# Editing a minibinder against a Tox-REase-3 domain

The target was a Tox-REase-3 domain-containing protein from Gammaproteobacteria: MPKSGKEHGEVGKQYEVDVREKTGGQSEIIDDKEIDSVTDEALIQAKDSNSAIYKPQNFLNKKTRNQIKNTIKMAAERNKHAEFWFKKEPHPDILQYIEEKGGKVIVWSKE

The starting design was a 90-residue minibinder: QNKKIKDLNEDELLLFKFQKADYLGDEETKKRIINRVRKENPGKSDEELSNLVFDKLDKIMGEELYEEYKEIVKKDEDDEEFEEYLRKLR

Here is the predicted structure of the unmutated complex.
Amino acid sequence: MPKSGKEHGEVGKQYEVDVREKTGGQSEIIDDKEIDSVTDEALIQAKDSNSAIYKPQNFLNKKTRNQIKNTIKMAAERNKHAEFWFKKEPHPDILQYIEEKGGKVIVWSKE
Amino acid sequence: QNKKIKDLNEDELLLFKFQKADYLGDEETKKRIINRVRKENPGKSDEELSNLVFDKLDKIMGEELYEEYKEIVKKDEDDEEFEEYLRKLR
Repeated sequence: MPKSGKEHGEVGKQYEVDVREKTGGQSEIIDDKEIDSVTDEALIQAKDSNSAIYKPQNFLNKKTRNQIKNTIKMAAERNKHAEFWFKKEPHPDILQYIEEKGGKVIVWSKE
Repeated sequence: QNKKIKDLNEDELLLFKFQKADYLGDEETKKRIINRVRKENPGKSDEELSNLVFDKLDKIMGEELYEEYKEIVKKDEDDEEFEEYLRKLR
């Protein structure tokens, strides 16, 4: 029997797989932080979340904001872009937060 | 609705404080608020109580309250980043 919490994580993990296939990158752990796709040009995090669309105040919790800032910092240290891929158009406040911190927002889905 | 922070009653203000504590990662404040909410919702897990708080807040979070929330949490985040900058200078 799989452990608890797997079904929600597995949905998000499929979008991660799709993004890795699209971008040609590989999943890596850098400084104990998981990066969903690392390419020659970018550190990429993939987001498939209803809160990114409907509840920006919940999406931008402490953990998510730290992930955004850390990914951007690590990308800059490596002369790469930090890209945040969303399966669906995120709330404008999330777009603004990411861009103000120096990240790029990509909206893309396999279908 | 178009409530502002000044228009919130005690119960509604508690919900707003929970959202702010969640933004800040202030787990101690979140726990205190959950314990208060448990008194009127016995038999629920902490996760169930948290979801209840967010659901209730969602019903009162209109554009004006959301704008006030954004201003408050942006200031708090800017202050936190400034304090981290100062620590690096030491």

The target's site was mostly helical and rich in basic side chains. Around target Lys55, Pro56, Gln57 and Asn58, the binder placed Gln19 from helix 1, Phe54 and Asp58 from helix 3, and Tyr66 and Tyr69 from helix 4. Binder Tyr66 and Lys70 reached target Asp93, and binder Tyr23 met target Lys62 and Arg65. Binder Glu77, Glu80 and Glu81 formed salt bridges across target Lys62, Arg65, Lys69 and Lys101.

All structures and binding outcomes here were computed by a prediction model, and none was measured. Each round edited the best design so far, the template, and was compared with it.

## Round 1: Gln19Met, Leu24Ile, Glu80Asp

Gln19Met, Leu24Ile and Glu80Asp appeared highly detrimental to predicted binding, and no reliable pose emerged. Methionine could not be expected to reproduce Gln19's hydrogen bond to target Asn58, and a shorter acid might not reach target Lys62, which Leu24 had only grazed. The edits' separate effects remained unknown.

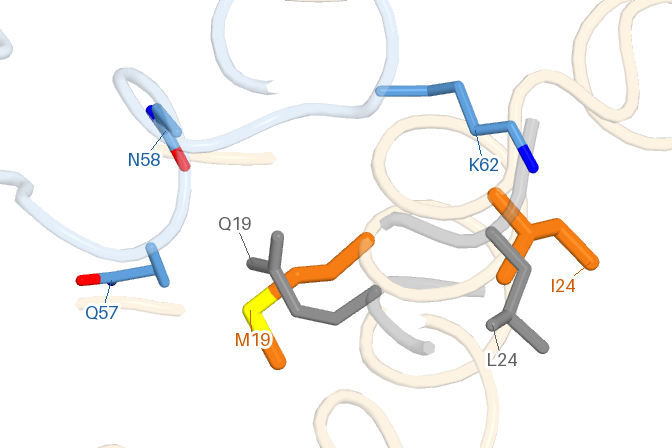
Gln19Met and Leu24Ile near target Gln57, Asn58 and Lys62, with old side chains gray, new ones orange and target residues blue. These views use one predicted model apiece and draw its polar contacts as dashes; the text goes by what most predictions agree on, which may be fewer bonds.

## Round 2: Lys59Glu

Lys59Glu gave a tighter predicted binder and became the template. Neither side chain held a steady target contact from this helix 3 position, but neighbouring Asp58 gained a salt bridge to target Lys55. Reversing the charge plausibly suited the basic surface nearby.

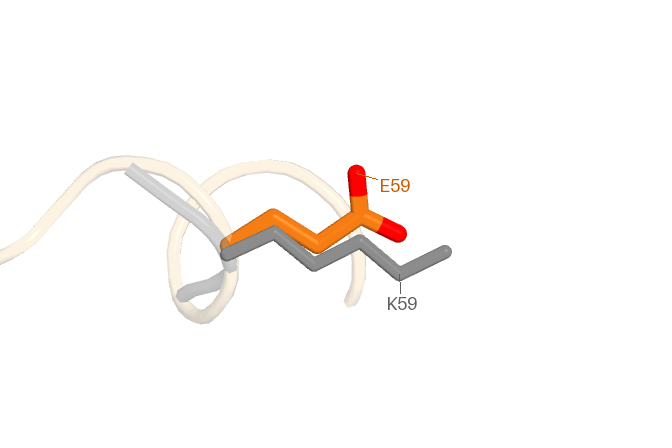
Lys59Glu, with no target residue close enough to draw.

## Round 3: Phe54Val, Tyr66Phe, Glu77Phe

The computed outcome for Phe54Val, Tyr66Phe and Glu77Phe was a large loss, with no trustworthy pose. The edits removed the ring against target Asn58, the hydroxyl bonded to target Asp93, and a loop carboxylate paired with target Arg65, Lys69 and Lys101. Any of these could have mattered.

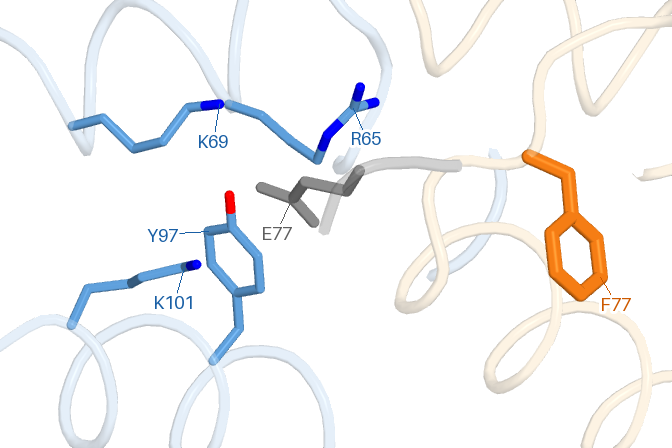
Glu77Phe laid onto the earlier pose, with target Arg65, Lys69, Tyr97 and Lys101.

## Round 4: Asp22Asn

Asp22Asn was a predicted loss, and the template stood. Both side chains only brushed target Asn61 and Lys62 from helix 1, while binder Asp58 stopped packing against target Lys55. Removing a negative charge may have cost something in this setting, but the contacts did not settle the cause.

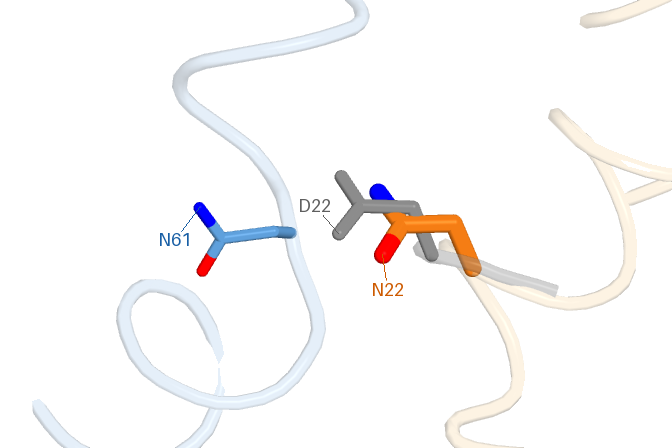
Asp22Asn beside target Asn61.

## Round 5: Gly25Pro, Tyr66Gly, Glu77Val

Gly25Pro, Tyr66Gly and Glu77Val appeared very harmful to modelled binding, leaving the pose uncertain. Glycine removed the ring that had covered target Pro56, Gln57 and Asp93, and valine could form none of binder Glu77's salt bridges. Proline may also have strained the loop near target Lys62.

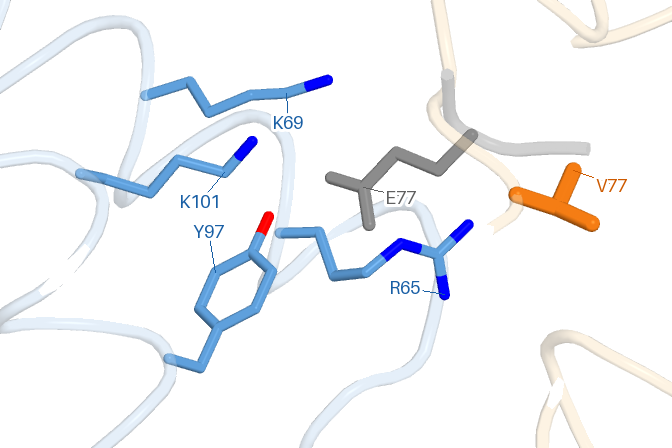
Glu77Val with target Arg65, Lys69, Tyr97 and Lys101.

## Round 6: Lys4Arg, Asn51Asp, Glu77Asp

With Lys4Arg, Asn51Asp and Glu77Asp, the binder was predicted to bind more tightly, and all three were carried forward. Positions 4 and 51 had no steady contact before or after, and Asp77 gave up the glutamate's contacts, including its hydrogen bond to target Tyr97.

The pose shifted. Binder Asp79 now paired with target Lys69 and Lys101, while Glu80 lost its bridge to target Lys62 and Glu81 its bridge to target Lys101. The new seating may explain the gain, though no single edit could be credited.

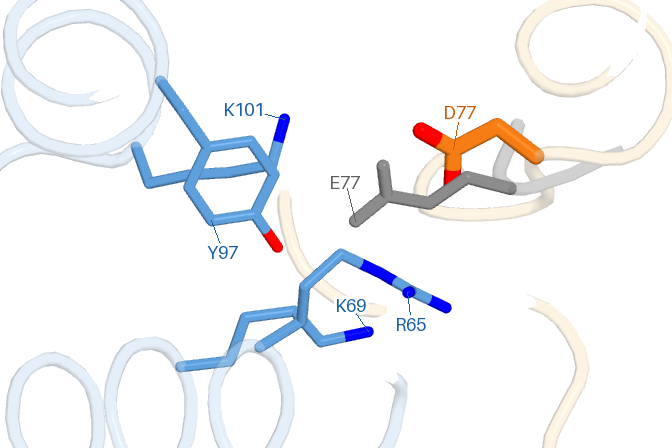
Glu77Asp with target Arg65, Lys69, Tyr97 and Lys101.

## Round 7: Phe54Tyr, Met61Leu, Glu83Met

For Phe54Tyr, Met61Leu and Glu83Met, the predicted result was a heavy loss. Tyr54 still rested on target Asn58, but positions 61 and 83 lost their faint contacts with target Gln57 and Lys101. The binder moved, giving up Gln19's packing on target Gln57, Tyr23's on target Arg65, and Asp58's bridge to target Lys55. New contacts, including a bridge from binder Asp55 to that lysine, apparently did not compensate.

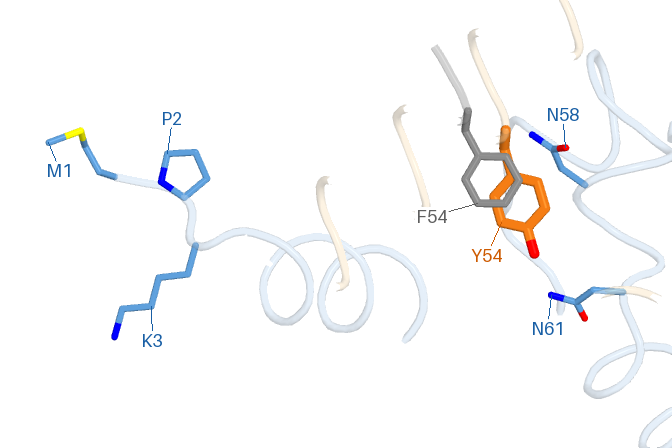
Phe54Tyr near target Met1, Pro2, Lys3, Asn58 and Asn61.

## Round 8: Tyr23Phe, Phe54Leu, Tyr69Asp

Tyr23Phe, Phe54Leu and Tyr69Asp were a major computed loss, without a dependable pose. The three original rings had lain against target Arg65, Asn58 and Gln57, respectively. Phenylalanine preserved a ring, but leucine and aspartate offered no comparable flat face for an amide.

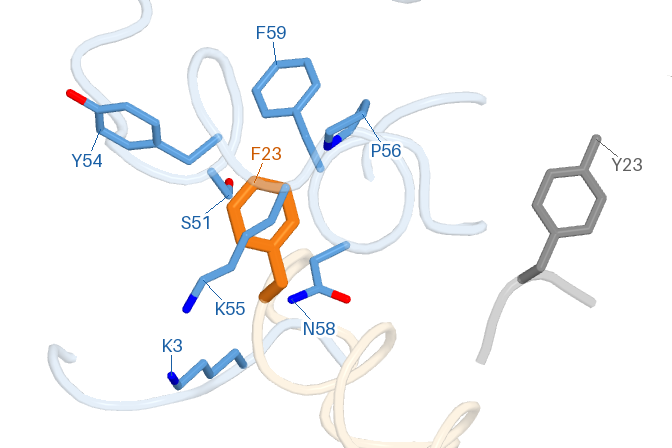
Tyr23Phe laid onto the earlier pose, with target residues including Tyr54, Lys55, Pro56 and Asn58.

## Round 9: Gly25Ile, Glu47Asn, Phe54Tyr

Gly25Ile, Glu47Asn and Phe54Tyr appeared strongly detrimental to predicted binding, and the binder could not be placed with confidence. Gly25 had only skimmed target Lys62, and Glu47 had no steady partner. Isoleucine may have distorted the loop, or the added hydroxyl may have fitted poorly near target Asn58.

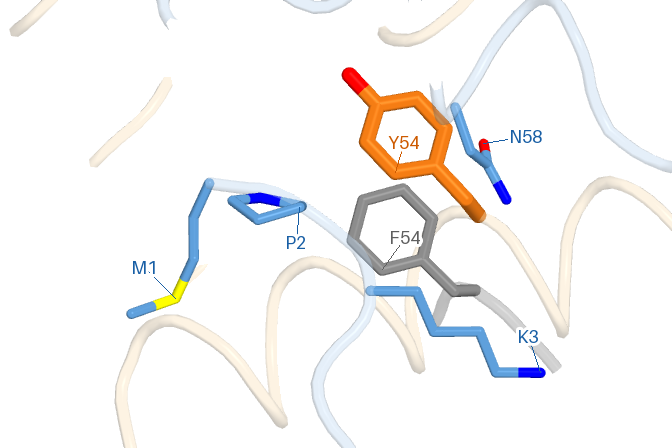
Phe54Tyr laid onto the earlier pose, with target Met1, Pro2, Lys3 and Asn58.

## Round 10: Asp22Asn, Lys44Leu, Glu83Phe

Asp22Asn, Lys44Leu and Glu83Phe produced a tighter modelled binder, which became the template. Asn22 remained marginal to the interface, and loop position 44 made no steady contact. On helix 5, Phe83 packed against target Lys101, which the glutamate had only grazed, while Asp79 stopped packing there but kept its salt bridge.

A ring can lie along a lysine's aliphatic stem, making Phe83 a plausible contributor, though it was not tested alone. Asp22Asn had been unfavorable by itself, so it was either outweighed or better tolerated here.

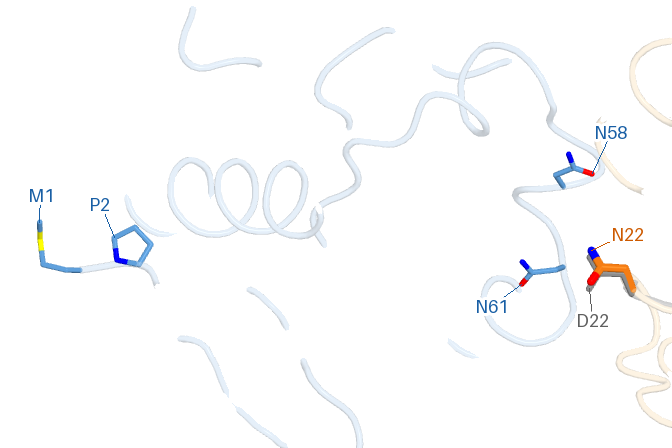
Asp22Asn near target Met1, Pro2, Asn58 and Asn61.

## Round 11: Gln19Asn, Tyr85Phe, Leu86Gly

The modelled outcome for Gln19Asn, Tyr85Phe and Leu86Gly was a steep loss, with no credible pose. Gln19 had hydrogen-bonded to target Asn58 and the backbone of target Gln57, perhaps beyond asparagine's reach. The other edits removed a hydroxyl bonded to target Glu77 and a side chain packed against target Lys73.

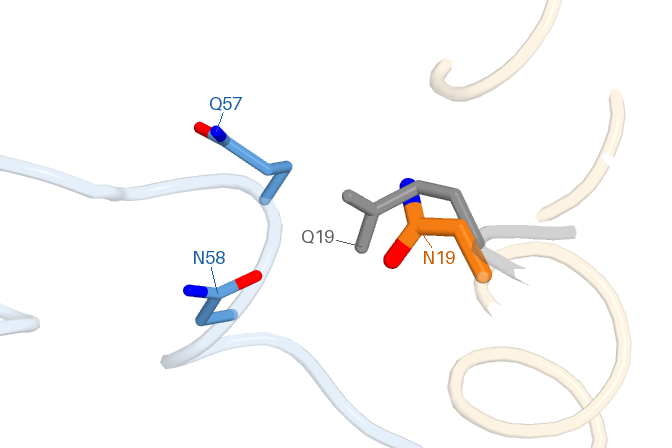
Gln19Asn with target Gln57 and Asn58.

## Round 12: Asn22Phe, Phe82Glu, Phe83Glu

Asn22Phe, Phe82Glu and Phe83Glu were a large loss for predicted binding. Phe82 had nestled among target Lys69, Ile72, Lys73 and Lys101, with Phe83 also on Lys101. Neither glutamate held a contact, suggesting that this patch rewarded nonpolar packing despite its charge. In the shifted pose, Phe22 met target Asn58 and Asn61, but binder Gln19, Tyr23 and Lys70 lost packing.

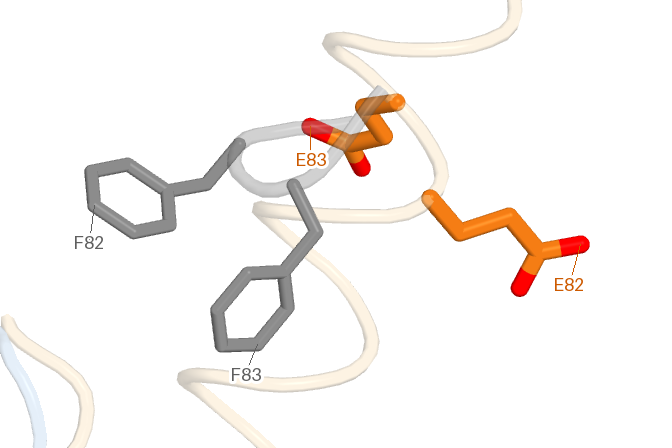
Phe82Glu and Phe83Glu, with the old binder laid onto the new pose and no target residue close enough to draw.

## Round 13: Asp58Pro, Tyr66Glu, Lys70Gly

Asp58Pro, Tyr66Glu and Lys70Gly appeared severely detrimental to computed binding, and the pose was unresolved. The edits removed the side chains bridging to target Lys55 and Asp93 and replaced the latter's tyrosine partner with a like charge. Proline and glycine may also have destabilized helices 3 and 4.

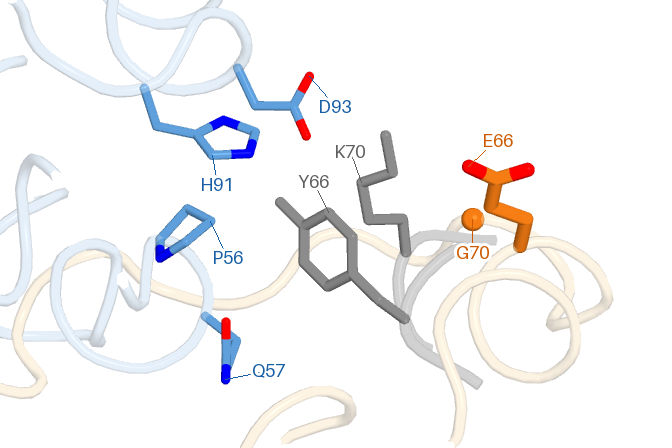
Tyr66Glu and Lys70Gly laid onto the earlier pose, with target Pro56, Gln57, His91 and Asp93.

## Round 14: Tyr23Ala, Tyr69Asn, Asp78Leu

The binder carrying Tyr23Ala, Tyr69Asn and Asp78Leu was predicted to be much looser and had no reliable pose. Asp78 had made no steady contact, so losing the rings against target Arg65 and Gln57 seemed the likelier explanation.

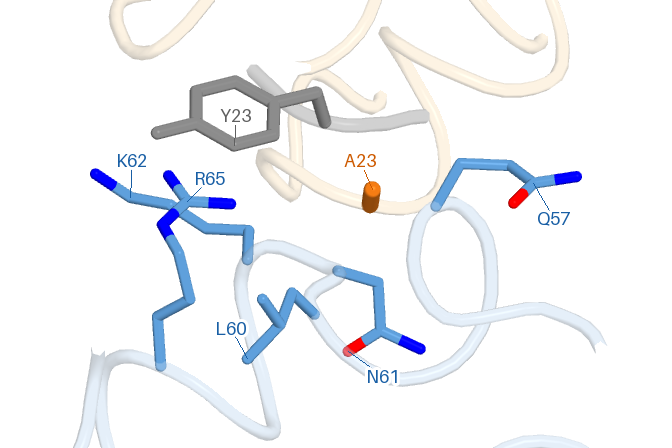
Tyr23Ala laid onto the earlier pose, with target Gln57, Leu60, Asn61, Lys62 and Arg65.

## Round 15: Gln19Leu, Asn22Gly, Tyr69Asn

For Gln19Leu, Asn22Gly and Tyr69Asn, the computed result was a pronounced loss. None of the new residues held a target contact, so target Gln57 lost both its glutamine and its Tyr69 partner. The binder slid, with Phe54 moving from target Asn58 to Lys62 and Tyr23 leaving target Arg65. The old contacts had probably helped fix its register.

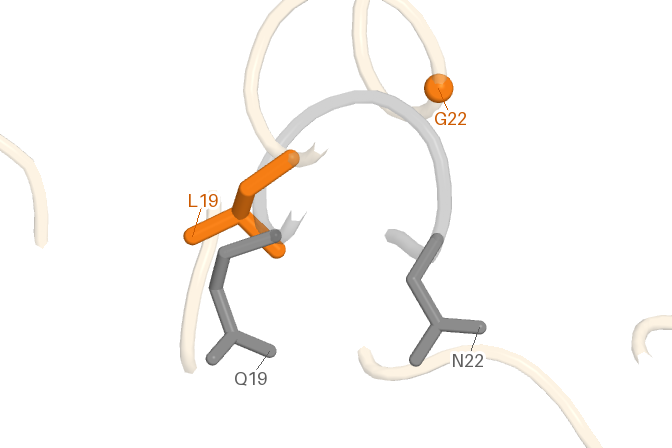
Gln19Leu and Asn22Gly, with the old binder laid onto the new pose and no target residue close enough to draw.

## Round 16: Leu24Gln, Phe82Met, Leu89His

Leu24Gln, Phe82Met and Leu89His were a major predicted loss. Position 24 still grazed target Lys62, but Met82 did not replace the ring's packing, and His89 lost the leucine's contacts with target Ala76 and Glu77. As the pose shifted, binder Asp79, Phe83 and Tyr85 lost contacts too. Binder Asp77's new bridges to target Arg65 and Lys69 seemed a poor exchange for the hold of helix 5.

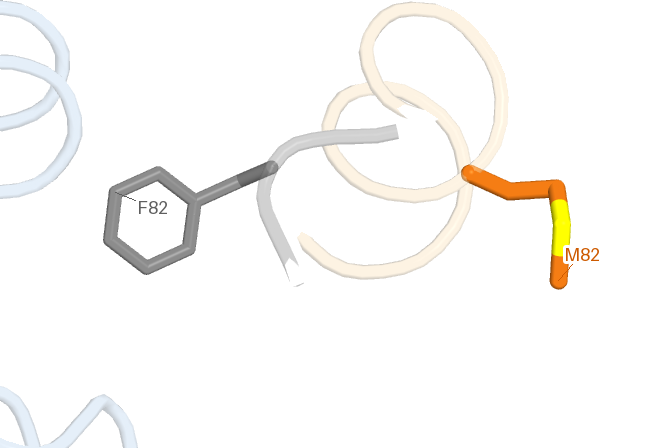
Phe82Met, with the old binder laid onto the new pose and no target residue close enough to draw.

## Round 17: Asp79Ser, Phe82Trp, Leu86Lys

Asp79Ser, Phe82Trp and Leu86Lys appeared highly unfavorable for modelled binding. All three positions lost their contacts, and binder Asp77 took up salt bridges to target Arg65, Lys69 and Lys101. Serine lacked the charge for target Lys101, tryptophan may have been too bulky, and lysine may have been repelled by target Lys73.

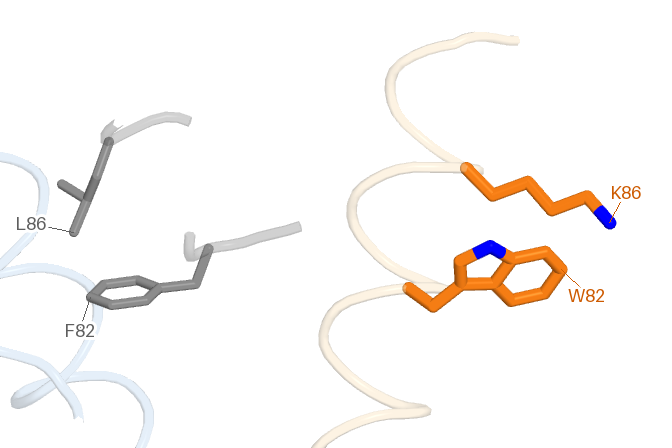
Phe82Trp and Leu86Lys, with the old binder laid onto the new pose and no target residue close enough to draw.

## Round 18: Tyr69His

Tyr69His gave a far looser predicted binder. Histidine did not maintain the packing on target Gln57, and binder Gln19 lost its hydrogen bond to that residue's backbone, although binder Asp76 gained bridges to target Lys62 and Arg65. As aspartate and asparagine had hinted, this position seemed to need a larger, less polar side chain.

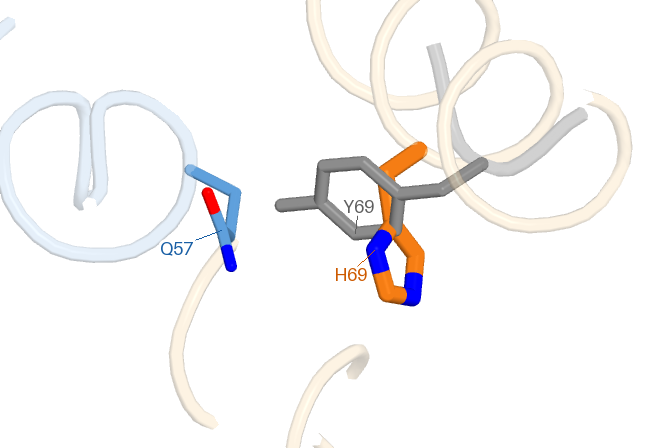
Tyr69His beside target Gln57.

## The final design

The best design came from round 10 and carried Lys4Arg, Asp22Asn, Lys44Leu, Asn51Asp, Lys59Glu, Glu77Asp and Glu83Phe. It was predicted to bind far better than the start, with a confidently modelled interface.

Its sequence was: QNKRIKDLNEDELLLFKFQKANYLGDEETKKRIINRVRKENPGLSDEELSDLVFDKLDEIMGEELYEEYKEIVKKDDDDEEFFEYLRKLR

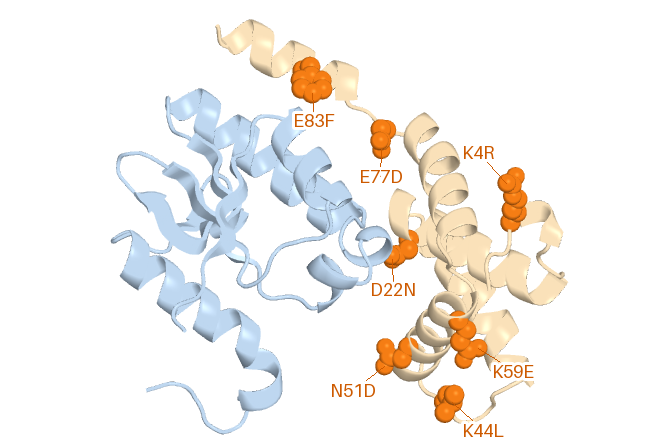
The final complex, with the target pale blue, the binder pale orange and side chains that differ from the start as orange spheres.

## What this target wants

The predictions favored a binder that held two patches. At the first, binder Gln19 supplied a long amide for target Gln57 and Asn58, surrounded by the rings of Tyr23, Phe54, Tyr66 and Tyr69. Binder Asp58 provided an acid for target Lys55, and Lys70 a base for target Asp93. Only Tyr69 among these was tested alone, so the case for the others rested on contacts and combined edits.

At the second, the predictions favored nonpolar packing from helix 5. Binder Phe82 and Phe83 lay against target Lys101, with Phe82 also reaching target Lys69, Ile72 and Lys73. Binder Tyr85, Leu86 and Leu89 covered target Lys73, Ala76 and Glu77, and Asp79 supplied a salt bridge to target Lys101.

An acid at binder position 59, just outside the interface, also helped predicted binding. The models argued against shrinking the interface rings, altering Gln19 or Phe82, and putting proline or glycine into the contacting helices. Above all, they disfavored trading fitted packing for salt bridges simply because the target was basic.